# Interface mutations in a nanobody against Streptomyces superoxide dismutase

The nanobody covered a surface of Streptomyces superoxide dismutase where a helical stretch rich in leucine and valine lay beside β-strands bearing aromatic, aliphatic and polar side chains. All structures and binding changes described here were computed, and none was measured in the laboratory.

Target sequence: MYVVNLHPDPAHGRWAGDVGAALWGAVRSRHGVEHIYAQPAPSGAAVLFLCQPTLADAERAADDVLARCPARFTRGSVVPLTMLVELLAYESNPW

Starting nanobody: EVQLLESGGGEVQPGGSLRLSCAASGFTISDSFMSWYRQAPGKQREWVSVIISPSITKYAESVKGRFTISRDNAKNTLYLQMSSLRAEDTAVYYCAIIDFDGDLITPSYWGQGTLVTVKP

The two are predicted to dock like this:
């Protein structure tokens, strides 16, 4: 599973409606989107969770979702979910 | 003001079960990634589990198949169902809010902890 952060495109204003609904409307089954976390207003940011076999497949799926979405986003790096979970285990001592 | 309050800890025999609760206030739990950590006496705090969505949960290998993380959005409460408890599960258990910016994933707020003791 892969994750990618989505930020509102600075060349466009923030989406006035529900960011999660706009993203779900752009999603098709081929994208493998398992979850969307939409940050509360006024952020307009979101995170896609992509069930894809490879990084390249996840990147293509993310880019296709963004191209289909009426809300305009730029994306960050696509990373494996397992890598982020390992960071939780590594940073478990906040003292 | 964000607050996390753990409860449900206590003494239990090996093989027993407990359910820990983490009541949240000052934020909406359904909008956050949440985790359980534990700290045994004289040891570093270790990650136990994270919930991202009802279908996306992850566990430390030492608890996989025995512990279940869940949340009740209506009660704004995180749970850890523990079963087949062992002596090595004795620890203070903490819930935490996880900040995620797409690149970094770190605990940002902690509860005060609840003690679990597994005694023979």
């Amino acid at each position: 599973m892969y994750v990618v952060n989505l930020h509102p495109d600075p060349a466009h204003g923030r989406w006035a409606g529900d960011v999660g609904a706009a993203l779900w409307g752009a999603v098709r089954s081929r994208h493998g989107v398992e979850h969307i976390y939409a940050q509360p207003a006024p952020s307009g940011a979101a995170v896609l969770f992509l069930c894809q076999p490879t990084l390249a497949d996840a990147e293509r799926a993310a880019d296709d979702v963004l191209a289909r979405c009426p809300a305009r986003f730029t994306r960050g790096s696509v990373v494996p979910l397992t890598m982020l979970v390992e960071l939780l285990a590594y940073e478990s001592n906040p003292w | 003001e964000v607050q996390l309050l753990e409860s449900g800890g206590g003494e239990v025999q090996p093989g027993g079960s407990l359910r820990l609760s983490c009541a949240a206030s000052g934020f909406t739990i359904s909008d956050s990634f949440m985790s359980w950590y534990r700290q045994a006496p004289g040891k570093q705090r270790e990650w136990v589990s994270v919930i991202i969505s009802p279908s996306i949960t992850k566990y430390a290998e030492s608890v996989k198949g025995r512990f279940t993380i869940s949340r009740d959005n209506a009660k704004n409460t995180l749970y850890l169902q523990m079963s087949s408890l062992r002596a090595e599960d004795t620890a203070v258990y903490y819930c935490a809010i996880i900040d995620f910016d797409g690149d970094l994933i770190t605990p940002s707020y902690w509860g005060q902890g609840t003690l679990v003791t597994v005694k023979p």

Residues are numbered sequentially along each chain, without an antibody numbering scheme. In the starting model, binder Trp47, Val50, Ile98 and Ile105 gathered around target Leu88, while binder Phe33, Ile52 and Ile56 met target Phe49. Each trial mutated the best design so far, the incumbent, which was replaced only when predicted binding improved.

## Trial 1: S55I

Binder Ser55 in CDR2, which grazed target Glu34, became isoleucine. Predicted binding was reduced. The variant could not be placed reliably on the target, so its contacts were unknown. A greasy, β-branched side chain may have suited neither the shape of this loop nor the nearby carboxylate.

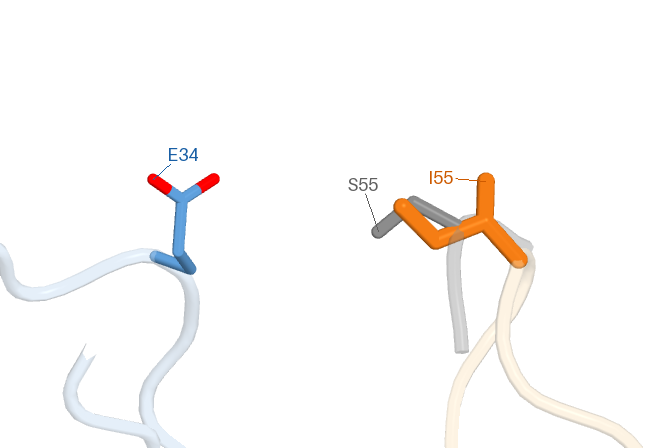
S55I beside target Glu34, with the old side chain in gray, the new one in orange and the target in blue. Each close-up shows one of several predicted models, with close polar atoms joined by dashes; the discussion ignores those that don't recur across predictions.

## Trial 2: F100T

Threonine replaced binder Phe100, a CDR3 residue that rested against target Val3, Val47 and Leu84. The mutation was predicted to be harmful, and no dependable binding mode emerged. Threonine was probably too short and polar to fill the hydrophobic space between the target's strands and helix.

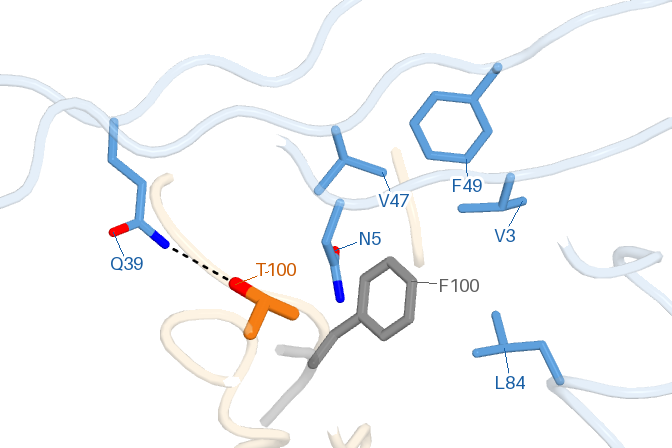
F100T among target Val3, Val47, Phe49 and Leu84.

## Trial 3: S53K/G102R

Binder Ser53, which lay against target His35, became lysine, and binder Gly102, in marginal contact with target Asn5, became arginine. The pair was expected to reduce affinity. The geometry of the complex was uncertain. Long, positively charged side chains may have been hard to fit in place of such small residues, although either mutation could have been responsible.

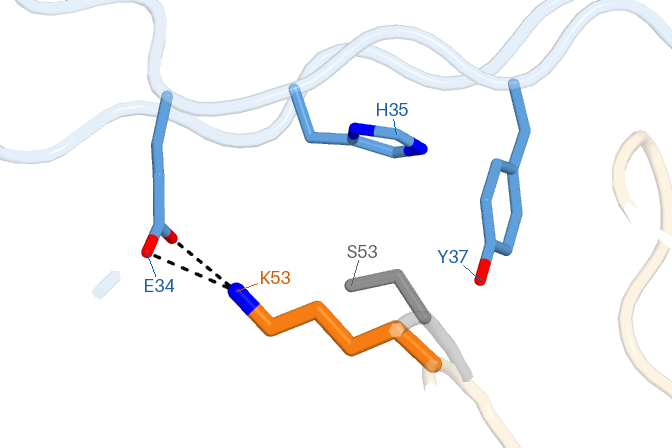
S53K near target Glu34, His35 and Tyr37.

## Trial 4: S55G/I56L

Binder Ser55, at the edge of target Glu34, became glycine, and leucine replaced its neighbor Ile56, which touched target Met1, Glu34, His35 and Phe49. Together they reduced predicted binding, and the model gave no trustworthy arrangement. Glycine may have loosened CDR2, or the different branching of leucine may have spoiled the fit.

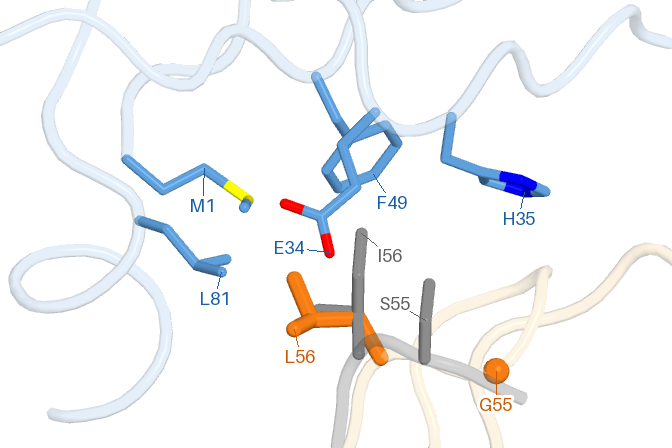
S55G/I56L laid onto the incumbent's pose, near target Met1, Glu34, His35 and Phe49.

## Trial 5: D101Q

Glutamine replaced binder Asp101 in CDR3, which made a backbone hydrogen bond to target Asn5. Predicted binding was essentially unchanged, so the starting design remained the incumbent.

Gln101 only brushed target Asn5 and His7, and the nanobody shifted. Binder Asp31 gained packing against target Tyr37 and Ala38 and a backbone hydrogen bond to target Gln39. The binder's own Tyr37 lost its hydrogen bond to the backbone of target Leu88, and binder Ile56 left target Met1 and Phe49. These gains and losses may have cancelled out.

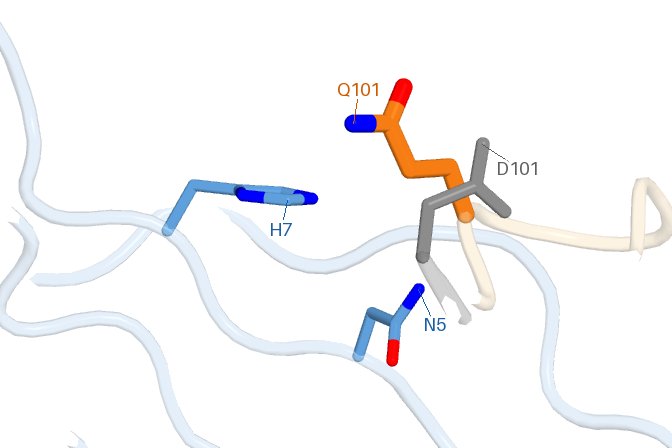
D101Q beside target Asn5 and His7.

## Trial 6: I52D/S53E

Binder Ile52, seated against target Phe49 and Leu81, became aspartate, and binder Ser53, against target His35, became glutamate. The combination was predicted to be very harmful, and no reliable complex was obtained. Burying a carboxylate against nonpolar side chains is costly, which made I52D a plausible cause, but its effect was not separated from that of S53E.

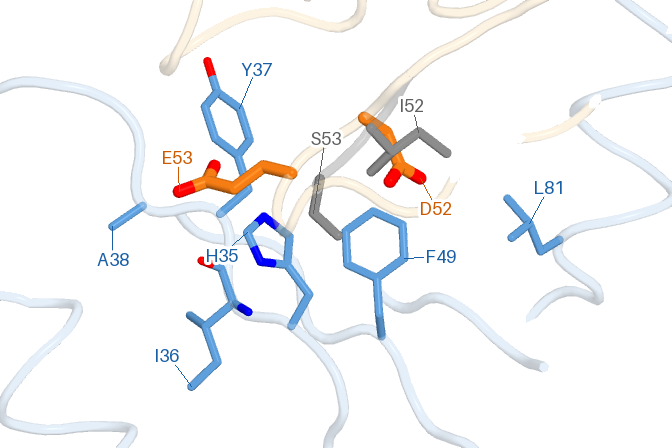
I52D/S53E laid onto the incumbent's pose, near target His35, Tyr37, Phe49 and Leu81.

## Trial 7: I52V

Binder Ile52, in contact with target Phe49 and Leu81, was shortened to valine. The mutation was predicted to be harmless, but was not carried forward.

Val52 kept both contacts. Target Tyr37 gained backbone hydrogen bonds from binder Val52 and Ser53 and a hydrogen bond from binder Arg71, while binder Pro54 met target His35. Binder Tyr37 lost its bond to target Leu88. Valine apparently preserved enough of isoleucine's branched, nonpolar shape.

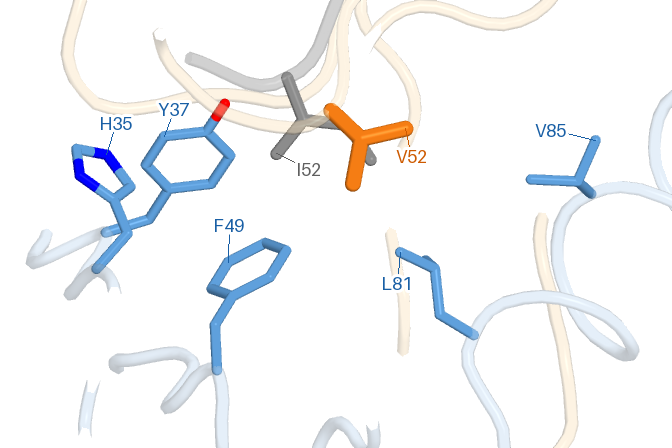
I52V among target His35, Tyr37, Phe49 and Leu81.

## Trial 8: I52Y

Tyrosine replaced the same binder Ile52, next to target Phe49 and Leu81. Predicted binding was greatly reduced, and the nanobody had no well-defined position on the target. Given the tolerance for valine, the site seemed to accept a compact aliphatic group but not a large ring with a polar tip.

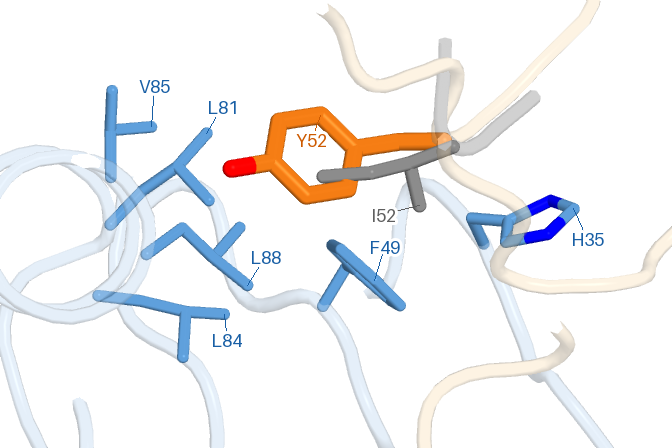
I52Y among target Phe49, Leu81, Leu84 and Leu88.

## Trial 9: S55H

Binder Ser55, which made only glancing contact with target Glu34, became histidine. The mutation was expected to leave affinity about the same and was not kept. His55 was similarly peripheral. Size alone was therefore unlikely to explain the result with isoleucine, whose branching or hydrophobicity may have mattered more.

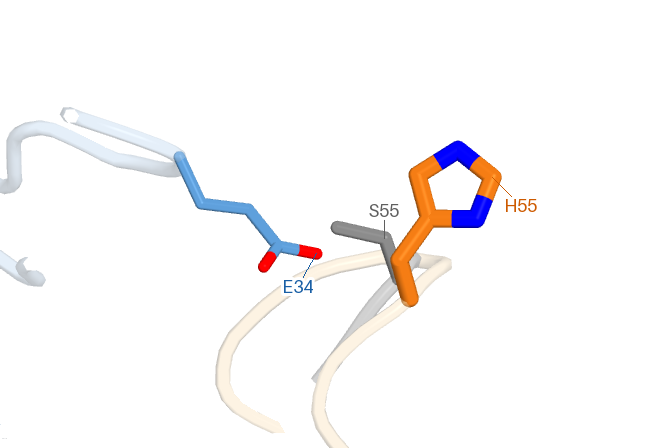
S55H beside target Glu34.

## Trial 10: D101N

Binder Asp101, with its backbone hydrogen bond to target Asn5, was exchanged for its neutral counterpart, asparagine. Predicted binding was about the same, and the incumbent stood. Asn101 formed a hydrogen bond to target His7, while binder Ile56 lost contact with target Phe49. Together with D101Q, this suggested that the negative charge was dispensable here.

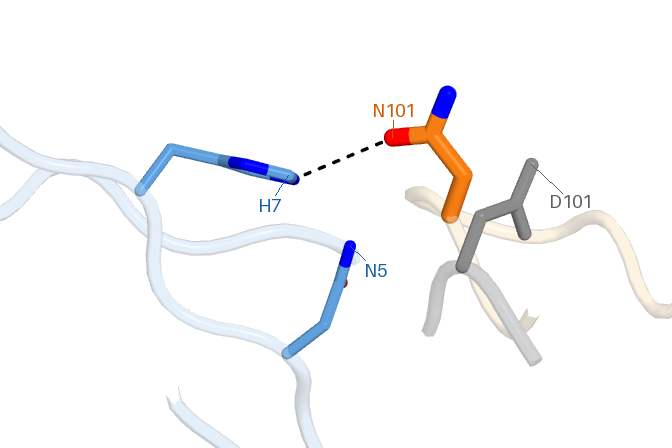
D101N beside target Asn5 and His7.

## Trial 11: F33W

Binder Phe33 in CDR1, which leaned on target Tyr37 and Phe49, was enlarged to tryptophan. This was expected to reduce affinity. The resulting model was too uncertain for contacts to be assigned, but the larger indole may have crowded the target's aromatic rings.

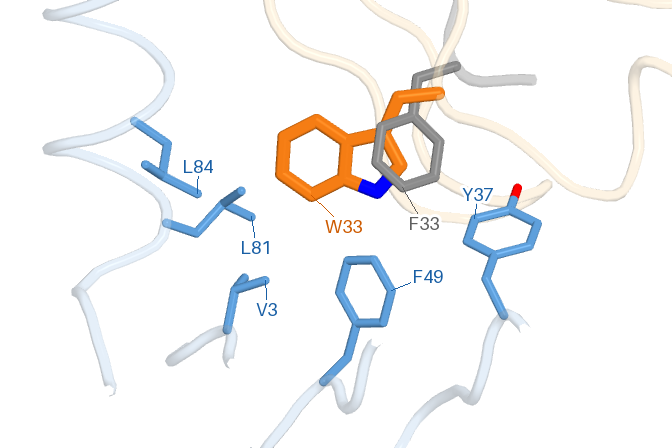
F33W among target Tyr37, Phe49, Leu81 and Leu84.

## Trial 12: S55K/G102L

Lysine replaced binder Ser55 and leucine replaced binder Gly102, residues that skimmed target Glu34 and Asn5, respectively. The pair was predicted to be harmless and was not retained.

Lys55 made no persistent contact, whereas Leu102 lay against target Asn5 and formed a backbone hydrogen bond to it. Binder Phe33, Ile52 and Pro54 gained contacts with target Leu84, Tyr37 and His35, respectively, but binder Ile56 lost target Met1 and Phe49. The interface appeared to have traded contacts with little net effect.

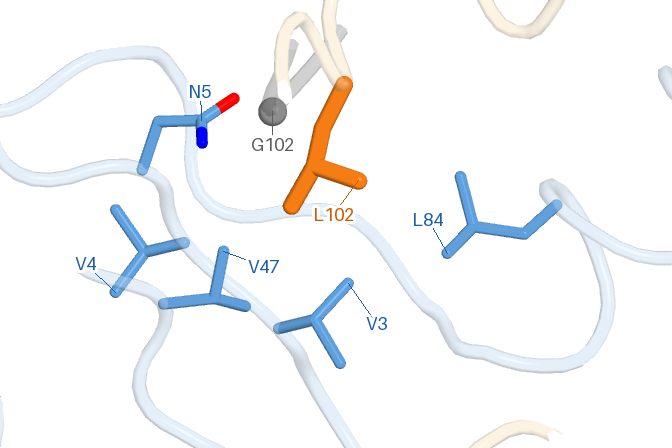
G102L near target Val3, Asn5 and Val47.

## Trial 13: K58R

Binder Lys58 in CDR2, which lay across target Leu81 and Val85, became arginine. Predicted binding improved, and this variant became the incumbent. Arg58 packed against target Val85 alone, so the contacts did not explain the gain. Arginine retains the positive charge in a broader, flatter group, which may have suited this helical surface.

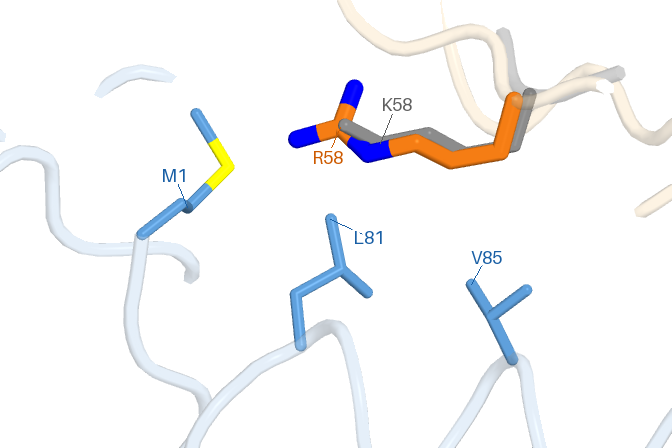
K58R near target Met1, Leu81 and Val85.

## Trial 14: S55M/I98A

On the K58R background, binder Ser55, at the fringe of target Glu34, became methionine, and binder Ile98 in CDR3, against target Leu88, became alanine. The pair was expected to reduce affinity sharply.

Met55 still only grazed target Glu34, and Ala98 had no stable contact. Binder Phe33 and Ile52 gained contacts, but binder Ile56 lost target Phe49 and binder Ile105 lost target Leu87. A gap beside target Leu88 seemed the likelier cause, although neither mutation was tested alone.

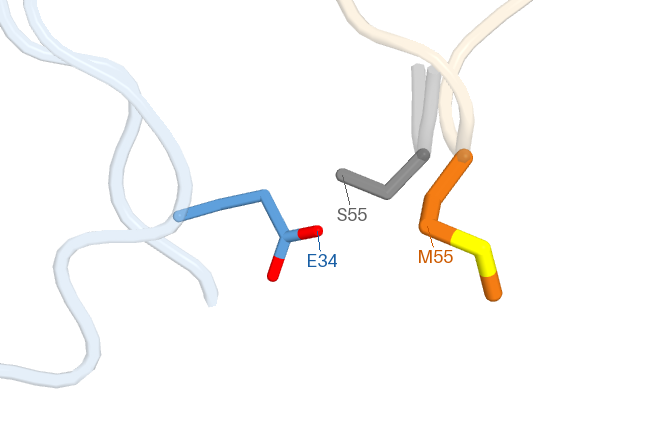
S55M beside target Glu34.

## Trial 15: R58E

Glutamate replaced binder Arg58, reversing the charge of a residue that rested on target Val85. The mutation was predicted to be harmful, so arginine stayed. Glu58 still touched target Val85, leaving no lost contact to account for the result. The order of arginine, then lysine, with glutamate also below arginine, suggested that the end group's shape, and perhaps its charge, mattered.

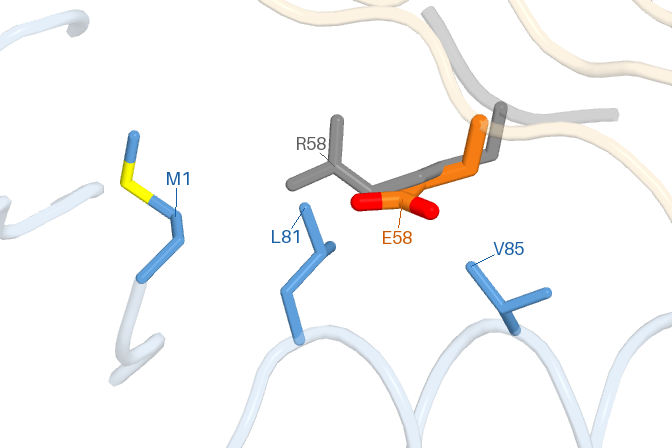
R58E near target Met1, Leu81 and Val85.

## Trial 16: G102H/I105P

In CDR3, binder Gly102, lightly touching target Asn5 and Gln39, became histidine, and binder Ile105, against target Leu84, Leu87 and Leu88, became proline. The pair was expected to enhance affinity, and both mutations joined K58R in the incumbent.

Pro105 kept the same leucine contacts, while His102 made no lasting contact. Binder Phe100 reached target Tyr37, and binder Asp103 gained packing against target Asn5 and a hydrogen bond to target His7. Removing a glycine and adding a proline both restrict a backbone and may have settled the loop into a better-fitting shape, but neither could be credited separately.

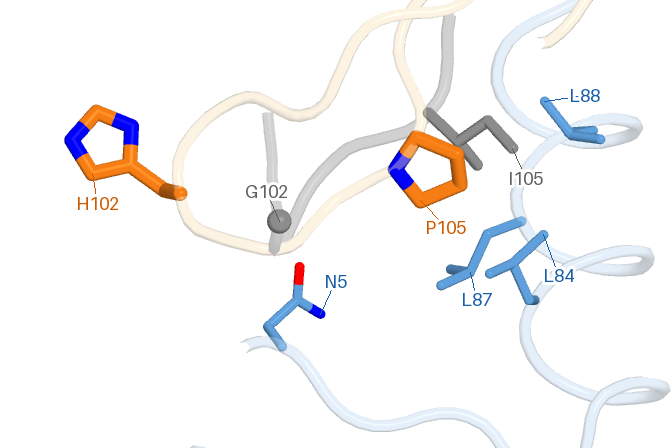
G102H/I105P near target Asn5, Leu84, Leu87 and Leu88.

## Trial 17: I56N

Binder Ile56, which in this incumbent touched target Met1 and Phe49, became asparagine. Predicted binding was greatly reduced.

Binder Asn56 and Ser55 both formed hydrogen bonds to target Glu34, binder Ile52 gained target Leu81, and binder Phe100 lost target Tyr37. The new polar bonds, which must compete with water, probably could not compensate for the lost hydrophobic packing.

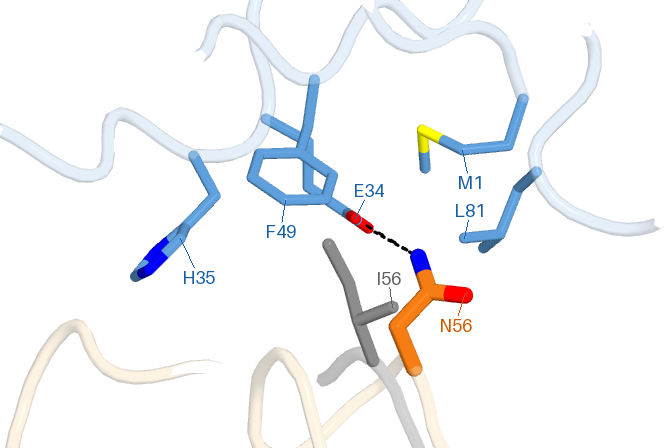
I56N among target Met1, Glu34, His35 and Phe49.

## Trial 18: F33L

Leucine replaced binder Phe33, by then in contact with target Tyr37, Phe49 and Leu84. The mutation was predicted to be helpful and was carried forward.

Leu33 retained target Tyr37 and Phe49 but not Leu84. Binder Asp31 gained a backbone hydrogen bond to target His35, and binder Ser32 and Ile52 met target Tyr37 and His35, respectively, although binder Ile56 lost target Phe49. A smaller nonpolar side chain may have let CDR1 sit closer to the strands, consistent with the opposite result for tryptophan.

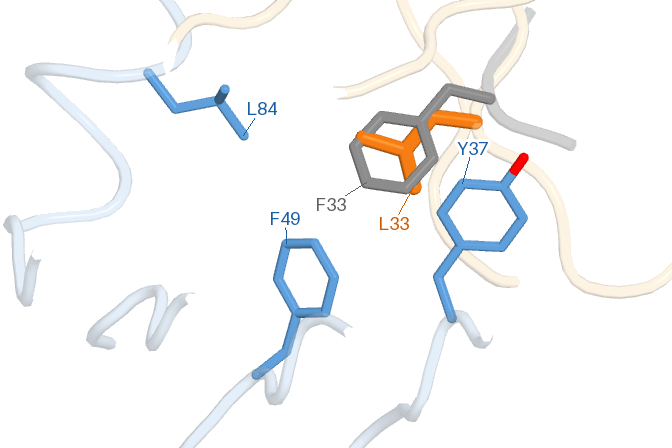
F33L beside target Tyr37, Phe49 and Leu84.

## The final design and the target's preferences

The best design overall was F33L/K58R/G102H/I105P. Its predicted binding was greatly improved over the start, and its interface was modelled with confidence.

Final nanobody: EVQLLESGGGEVQPGGSLRLSCAASGFTISDSLMSWYRQAPGKQREWVSVIISPSITRYAESVKGRFTISRDNAKNTLYLQMSSLRAEDTAVYYCAIIDFDHDLPTPSYWGQGTLVTVKP

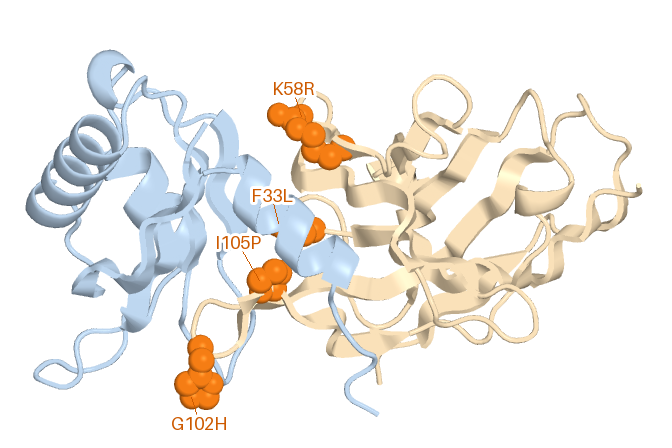
The final complex, with the target in pale blue, the binder in pale orange and the F33L/K58R/G102H/I105P side chains as orange spheres.

The predictions favored close hydrophobic coverage of the target's helical stretch. Binder Trp47, Val50, Ile98 and Pro105 surrounded target Leu88, and a large nonpolar residue, binder Phe100, bridged target Val47 and Leu84. Arginine was the best residue tried at binder position 58, over target Val85. Toward target Phe49 and Met1, moderately sized aliphatic side chains were preferred on the binder: leucine at 33, isoleucine or valine at 52 and isoleucine at 56.

Polar contacts bordered this core, with hydrogen bonds from the backbone of binder Asp31 to target His35, from binder Asp99 to target Tyr37, and from binder Asp103 to target His7 and Ser77. Binder His102 and Pro105 were favored as a pair, while position 101 tolerated neutral amides and position 55 tolerated histidine.

On the binder, the predictions argued against larger rings at 33 or 52, small polar residues at 56 or 100, isoleucine at 55 and glutamate at 58. With evidence only from paired mutations, they also disfavored acidic residues at 52 and 53, basic residues at 53 and 102, S55G/I56L, and shortening Ile98 alongside S55M.